Mutations in a helical minibinder against ribosomal protein uS15

The binder covers a largely helical face of bacterial small ribosomal subunit protein uS15, where a strip of leucine and valine side chains is bordered by arginines and lysines.

Target sequence: MPYTGSKQEAIETLQNHEFDTGSTEVQIGVLTTRIVHLTEHLREHKHDHHSRRGLLKLVGKRGSLLRYLREKNPDRYSQVVTTLELRR

Starting minibinder, 82 residues: SLDERIWEKFLELFLETMEAIAGFIETLETADEIYEWFEEILEEGIEQMSKGYNRSDVEKVVEKYKDELYKIFLEFIKKLKQ

Structure prediction before any mutation:
């Protein structure tokens, strides 16, 4: 039985810092939440071209922030990637 | 060379994007769906690269390697469905 919090709880933990909009980690968490929700939407609405484009833009922005974080603070990058269960 | 640098960076972005949406990509079934998403992923990568490179230079490299990128995309989908 998994004991640790869910991926959604991990995302919410990062979002609890959303009032610090300058934090790269907070932005990555918000983007991850949006990506998860939009991915679920597209599974049922595959021909929604606006959502398709939106998903790819969010993924690109998150990728840029992750690369920035890895360069500036590799330890925090590793923690964020593990916490959010992100693939590289 | 410029082309080699563009190719290396583009391939990195391409792989990152596929992995980031792997949960969705594995649901693609028809050839039309697969190709449509492939083209959208290429366009987003081109847009990202165009922030640092001349867009025409990026497009030429992507077109040169488009068949290889498509094979990579198909292999990725195949692995996800195993």
């Amino acid at each position: 039985m998994p004991y640790t919090g869910s991926k959604q709880e991990a995302i919410e933990t990062l979002q609890n810092h959303e009032f610090d909009t300058g934090s790269t980690e907070v932005q990555i968490g918000v983007l991850t939440t949006r990506i998860v929700h939009l991915t679920e939407h597209l599974r049922e609405h595959k021909h929604d071209h606006h959502s398709r484009r939106g998903l790819l833009k969010l993924v690109g922005k998150r990728g840029s922030l992750l690369r920035y974080l890895r360069e500036k603070n590799p330890d925090r990058y590793s923690q964020v990637v593990t916490t959010l269960e992100l693939r590289r | 060379s410029l082309d080699e640098r563009i190719w290396e960076k583009f391939l990195e972005l391409f792989l990152e994007t596929m992995e980031a949406i792997a949960g969705f990509i594995e649901t693609l079934e028809t050839a039309d769906e697969i190709y449509e998403w492939f083209e959208e992923i290429l366009e987003e990568g081109i847009e990202q690269m165009s922030k640092g490179y001349n867009r025409s230079d990026v497009e030429k490299v992507v077109e040169k390697y488009k068949d290889e990128l498509y094979k990579i995309f198909l292999e990725f989908i195949k692995k996800l469905k195993q």

At the outset, the binder's first two helices lie across target Leu42, Leu55, Leu56 and Val59, while its glutamates pair with target Arg52, Arg53, Lys57 and Arg67. All structures and effects described here are computed predictions, and none has been confirmed by experiment. Each candidate carries mutations in the binder and is compared with the running best from which it is made.

1. Leu13Arg replaces a first-helix leucine that only grazes target Arg67. The modelled interaction gets stronger, and the candidate becomes the running best. The arginine rests against target Arg67 despite their like charges. Elsewhere, binder Phe24 reaches target Lys46 and binder Glu26 pairs with target Arg43, while binder Glu40 no longer leans on target Arg52. The added contacts may outweigh the repulsion.

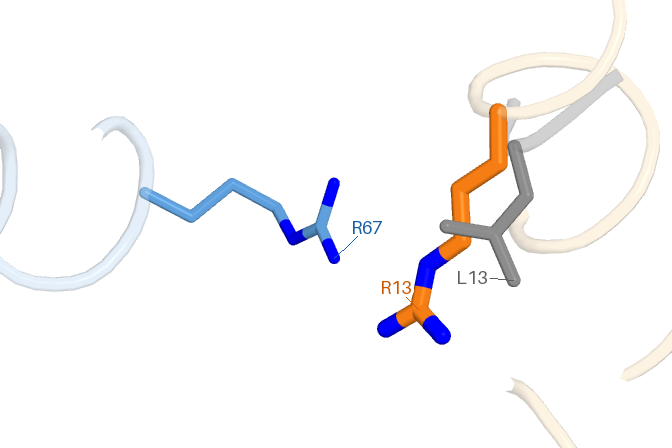
Leu13Arg beside target Arg67, with the old side chain in gray, the new one in orange and the target residue in blue. In every panel, a dashed line is a polar contact in that particular model; the text follows the consensus of the predictions, so the two can differ.

2. Arg13Thr and Gly23Gln together alter the arginine lying against target Arg67 and a first-helix glycine whose backbone hydrogen-bonds to target Arg43. The pair is expected to reduce affinity greatly and is discarded. The threonine finds no lasting contact, the glutamine only brushes target Arg43, and binder Glu26 loses its salt bridge there. Either lost packing or crowding near that bridge could be responsible.

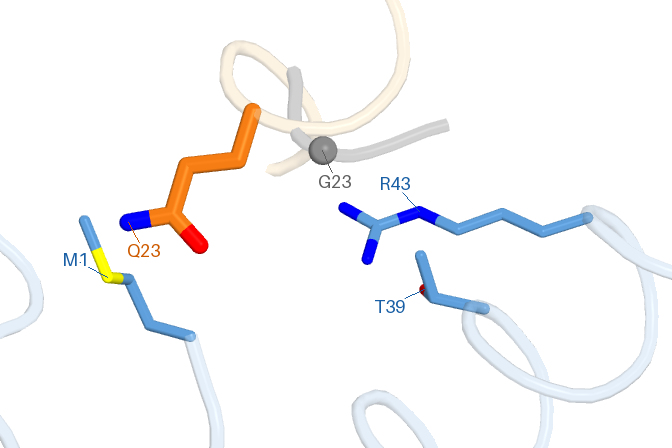
Gly23Gln with target Met1, Thr39 and Arg43.

3. Glu40Ile changes a second-helix residue at the fringe of target Arg53 and Leu56. Predicted affinity stays about level, and the running best stands. The isoleucine meets target Arg52, and binder Gln48 hydrogen-bonds to the backbone of target Leu56. These gains may be offset by packing lost elsewhere against target Leu56, Lys57 and Gly60.

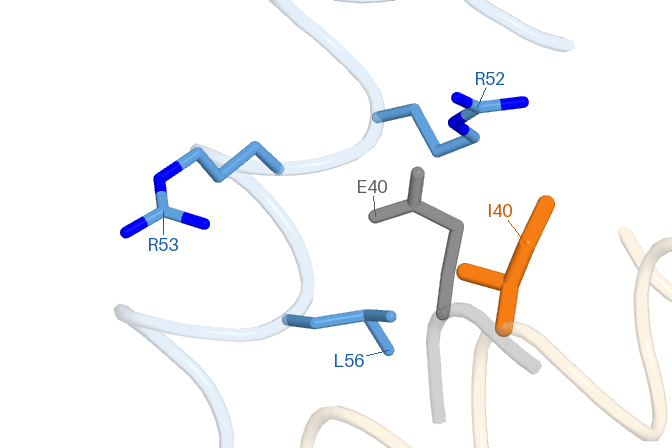
Glu40Ile with target Arg52, Arg53 and Leu56.

4. Glu36Trp replaces a second-helix glutamate that lies along target Arg52 and forms a salt bridge with it. The modelled interaction gets weaker, so the glutamate stays. Tryptophan lies against target His49 and Arg52, but ring packing apparently does not repay the lost charge pair.

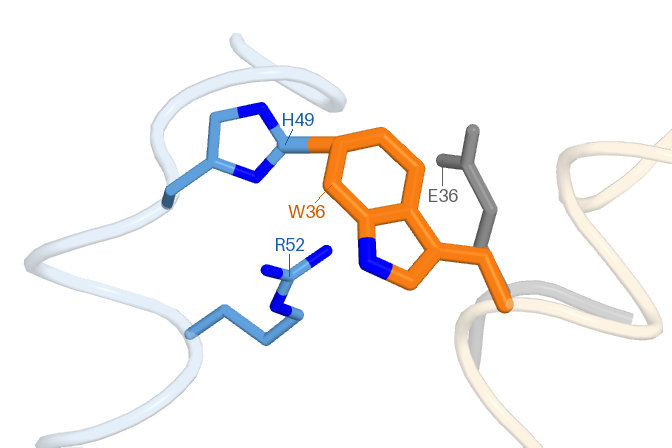
Glu36Trp with target His49 and Arg52.

5. Glu36Asp shortens the same partner of target Arg52 while preserving its charge. Little change in affinity is expected, and the mutation is not adopted. Aspartate keeps the salt bridge without the packing, and binder Glu40 settles against target Leu56. Charge therefore seems to matter more than length here.

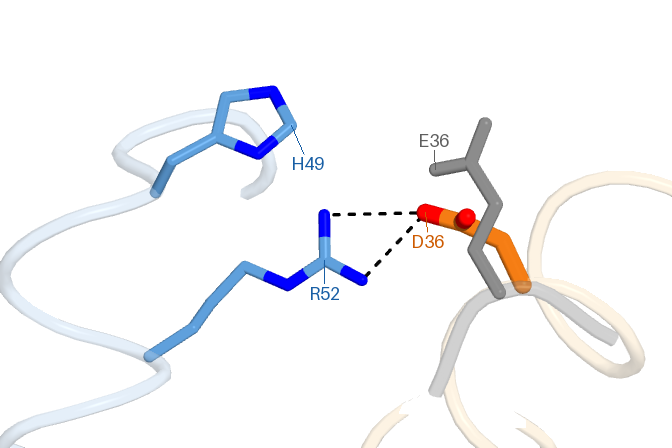
Glu36Asp with target His49 and Arg52.

6. Phe24Tyr adds a hydroxyl to the first-helix ring touching target Leu42 and Lys46, while Leu80Arg alters a third-helix residue with no persistent target contact. This candidate is expected to reduce affinity and is set aside. The tyrosine keeps target Leu42 but trades Lys46 for Arg43, and the new arginine stays off the interface. The hydroxyl may displace the ring, although an indirect effect of Leu80Arg cannot be excluded.

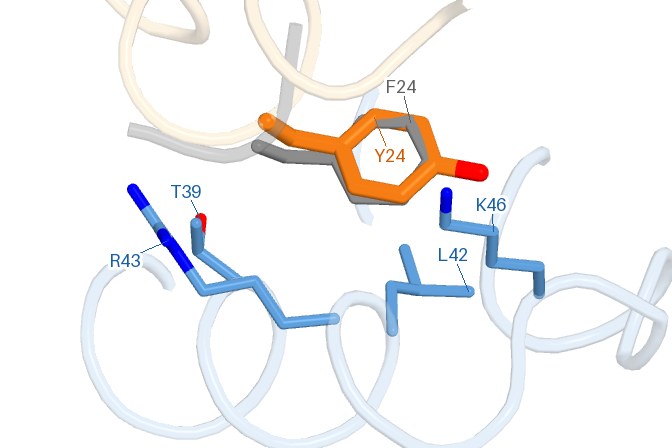
Phe24Tyr with target Thr39, Leu42, Arg43 and Lys46.

7. Glu44Leu replaces a second-helix glutamate that lies across target Leu56 and Lys57 and pairs with the lysine's charge. The modelled interaction gets much weaker, leaving the running best in place. Leucine retains only target Leu56. Binder Glu47 also loses its bridge to target Lys57, and packing on target Lys46 and Gly60 lapses. A branched, nonpolar side chain probably suits this charged border poorly.

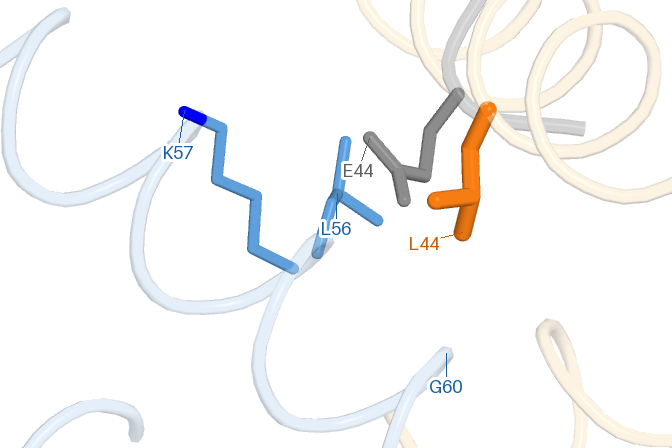
Glu44Leu with target Leu56, Lys57 and Gly60.

8. Arg5Glu in the first helix and Gly45Leu in the second change residues that have no stable contact with the target. Together they are expected to enhance affinity, and both enter the running best. Neither new side chain engages the target, although binder Glu40 regains target Arg52 and binder Gln48 leaves target Gly60. The contacts do not explain the gain. A steadier helix or a more negative charge facing a basic target might, but neither mutation can be credited alone.

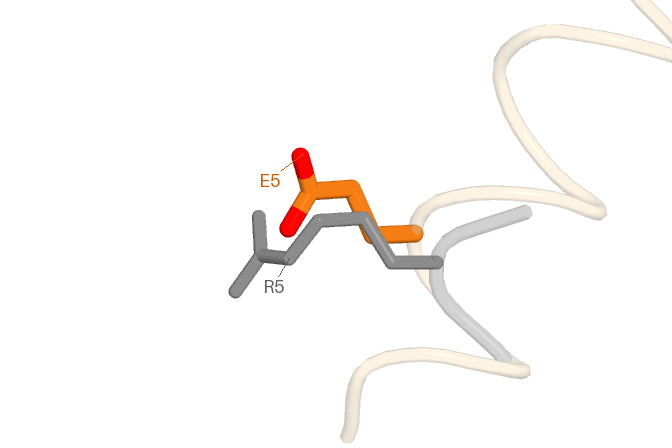
Arg5Glu, with no target residue near enough to be drawn.

9. Glu36Trp, now made in the updated running best, again replaces the glutamate paired with target Arg52. A weaker modelled interaction results, and the mutation is dropped. This time the tryptophan holds no steady contact, and binder Ile41 loses target Leu56. The missing salt bridge is again the likely cost.

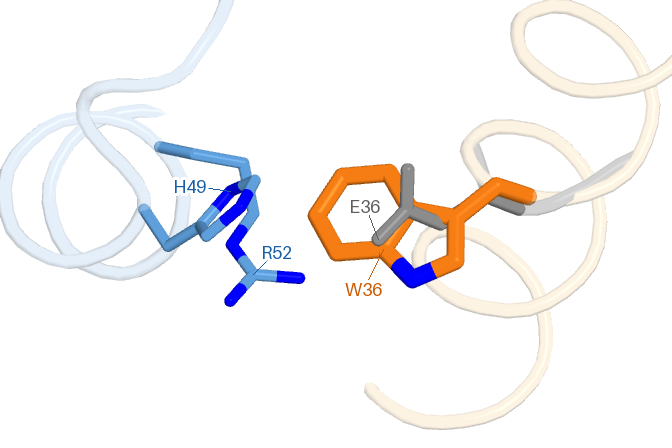
Glu36Trp with target His49 and Arg52.

10. Glu33Asp shortens a second-helix residue that forms a salt bridge with Lys46 in a target loop. The modelled interaction is essentially unchanged, and glutamate is retained. Aspartate loses the bridge and only skims target His47, which suggests that this pairing contributes little.

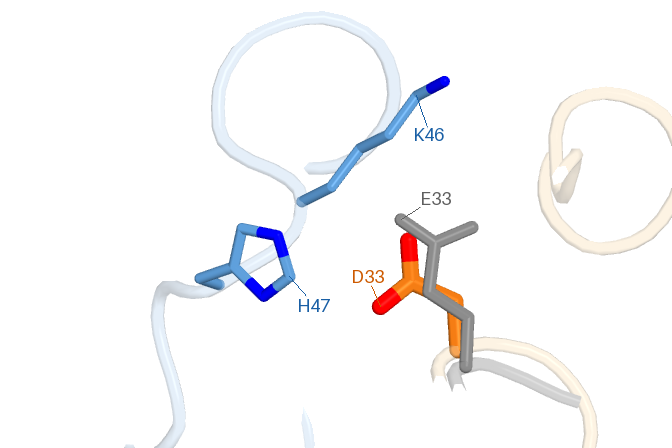
Glu33Asp with target Lys46 and His47.

11. Ile21Phe enlarges a first-helix residue seated on target Leu55. The mutation is expected to reduce affinity and is not kept. The ring spans target Leu55, Leu56 and Val59, and new contacts form elsewhere with target His49 and Arg52. However, binder Thr17 loses target Val59, and binder Glu36 and Glu40 stop packing against target Arg52. The extra bulk may disturb the neighbouring fit.

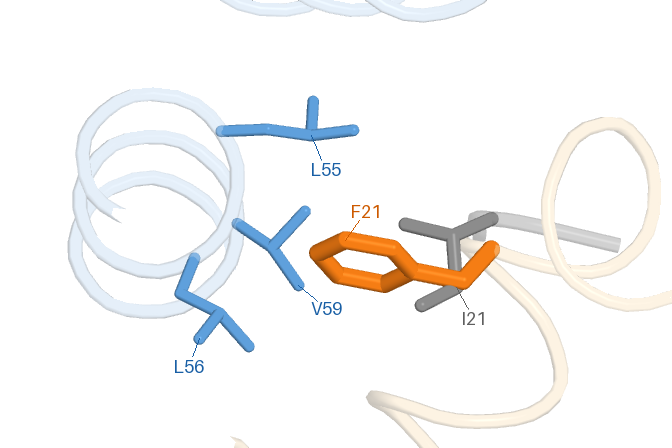
Ile21Phe with target Leu55, Leu56 and Val59.

12. Trp37Phe puts a smaller ring at a second-helix position touching target Leu42, Arg52 and Leu56. The modelled interaction strengthens, giving a new running best. Phenylalanine keeps target Arg52 and Leu56. Binder Phe24 now reaches target Arg52, in place of packing by binder Glu36 and Glu40, and the latter hydrogen-bonds to target His49. The smaller ring plausibly lets its neighbours settle more closely.

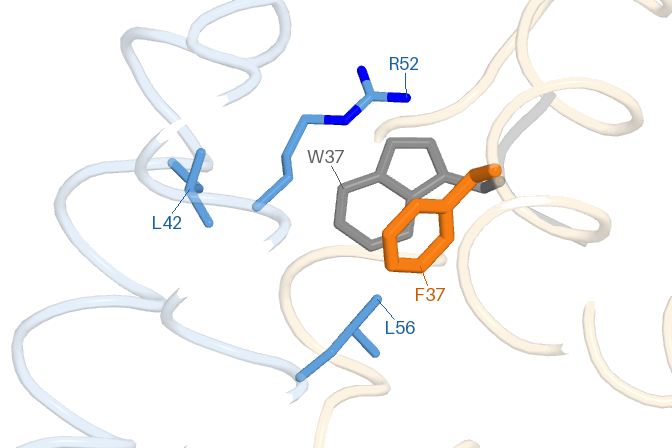
Trp37Phe with target Leu42, Arg52 and Leu56.

13. Glu44Gln and Gln48Glu move a charge along the second helix, from the residue on target Leu56 and Lys57 to one that lightly meets target Leu56 and Gly60. Expected affinity hardly moves, and neither is carried forward. Binder Gln44 keeps the packing without the salt bridge, Glu48 makes only glancing contacts, and Glu47 loses its bridges to target Arg53 and Lys57. A polar residue of glutamate's shape may suffice at position 44, or the relocated charge may compensate.

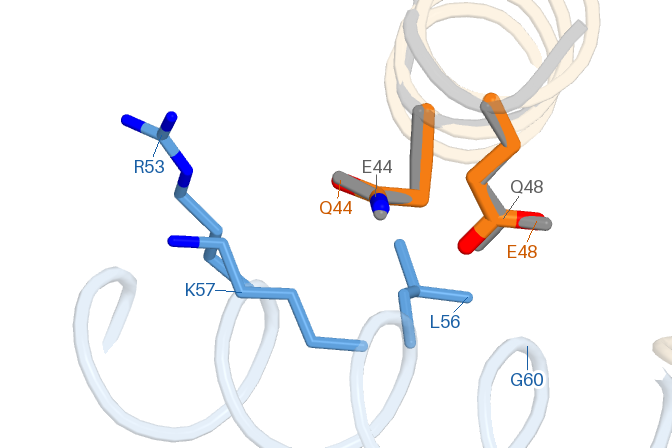
Glu44Gln and Gln48Glu with target Arg53, Leu56, Lys57 and Gly60.

14. Glu26Ile replaces the first-helix glutamate paired with target Arg43. The modelled interaction holds about steady, so the running best is unchanged. Isoleucine makes only marginal contact with that arginine, implying that the salt bridge is dispensable.

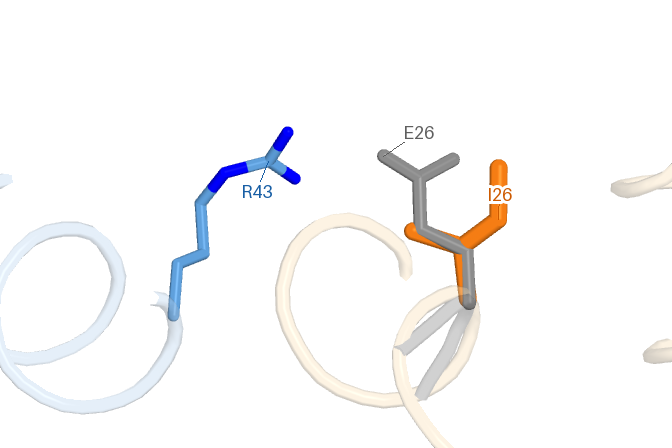
Glu26Ile with target Arg43.

15. Phe24Asp substitutes a small acid for the ring lying among target Leu42, Lys46 and Arg52. Predicted affinity falls, and phenylalanine stays. Aspartate hydrogen-bonds to target Thr39 and touches Leu55, but the ring's contacts disappear. So do the links from binder Gly23 and Glu26 to target Arg43, and from binder Thr17 to target Val59. This site appears to need a nonpolar surface despite the nearby positive charges.

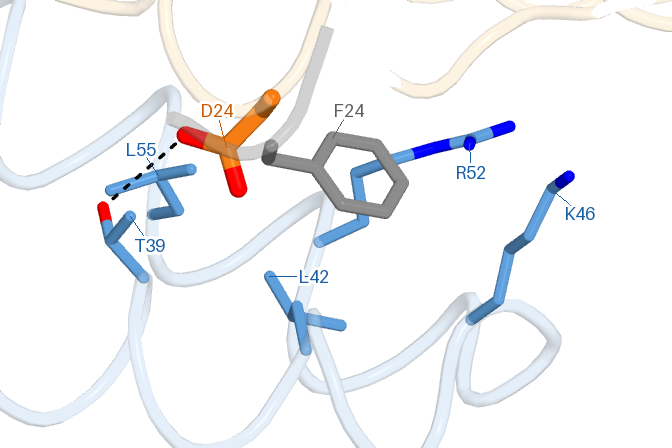
Phe24Asp with target Thr39, Leu42, Lys46, Arg52 and Leu55.

16. Glu33Asp recurs in a background where the glutamate pairs with target Lys46 and also rests on target His47. No appreciable change in affinity is predicted, and the mutation is left out. Only a faint contact with the histidine survives, again suggesting a minor role for this position.

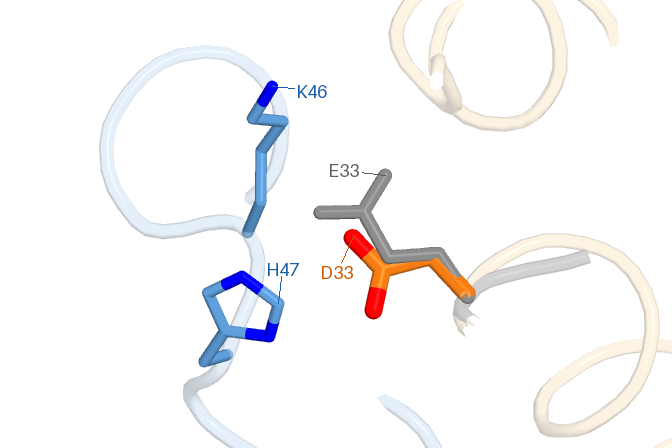
Glu33Asp with target Lys46 and His47.

17. Glu47Arg reverses the charge of a second-helix residue bridging target Arg53 and Lys57. The modelled interaction remains comparable, and the running best stands. The arginine sits near the like charge of target Lys57, which also loses its contact with binder Glu44. The contacts do not account for this tolerance, though solvent may screen the charges.

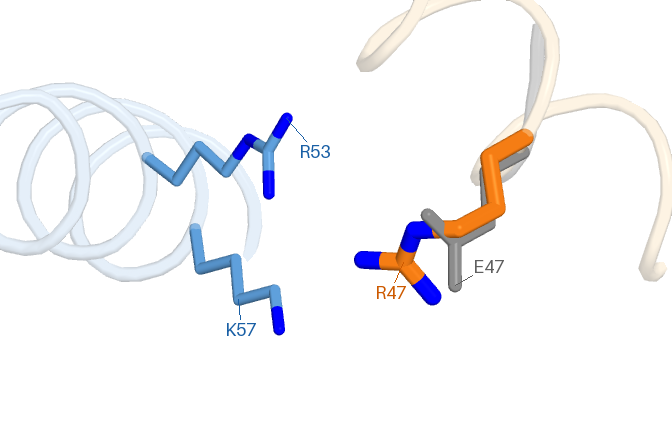
Glu47Arg with target Arg53 and Lys57.

18. Phe37Trp restores the larger ring at the position on target Arg52 and Leu56, while Glu44Gln neutralizes the glutamate on target Leu56 and Lys57. The combination is expected to reduce affinity and is rejected. Tryptophan keeps the same partners, but glutamine retains only target Leu56. Binder Phe24, Glu40 and Glu47 lose their contacts with target Arg52, His49 and Lys57, respectively. Candidate 12 points to the larger ring as a cause, although the glutamine may contribute.

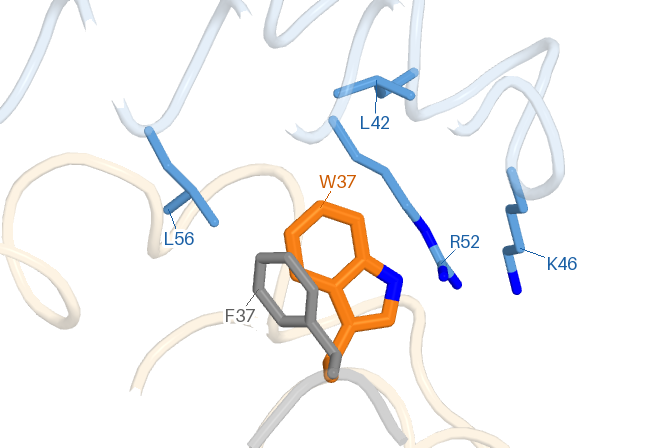
Phe37Trp with target Leu42, Lys46, Arg52 and Leu56.

The overall best is candidate 12, which carries Arg5Glu, Leu13Arg, Trp37Phe and Gly45Leu. Its modelled interaction is far stronger than that of the starting design, and its interface is predicted with confidence.

Final sequence: SLDEEIWEKFLERFLETMEAIAGFIETLETADEIYEFFEEILEELIEQMSKGYNRSDVEKVVEKYKDELYKIFLEFIKKLKQ

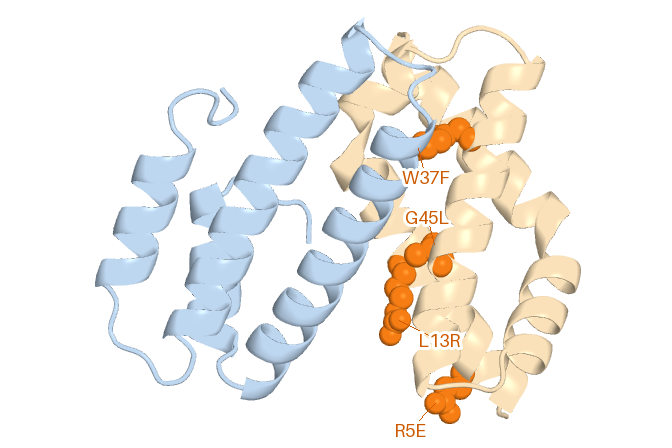
The final complex, with the target in pale blue, the binder in pale orange and the side chains that differ from the start as orange spheres.

The predictions favor a closely fitted core in which binder Thr17 and Ala20 cover target Val59, binder Ile21 meets target Leu55, and binder Phe24 and Phe37 cover target Leu42, Arg52 and Leu56. Extra bulk is disfavored, with isoleucine preferred to phenylalanine at position 21 and phenylalanine to tryptophan at 37. Position 24 is best left as phenylalanine, avoiding an acid and possibly tyrosine.

Around this core, the predictions favor an acid of either length at binder position 36 facing target Arg52, and a long polar residue such as glutamate at 44 beside target Lys57. Tryptophan at the former and leucine at the latter are to be avoided. They also favor binder Arg13 against target Arg67, Glu5 with Leu45 as a pair away from the interface, and, less certainly, retention of Gly23. The salt bridges from binder positions 26, 33 and 47 can each be given up with little predicted cost.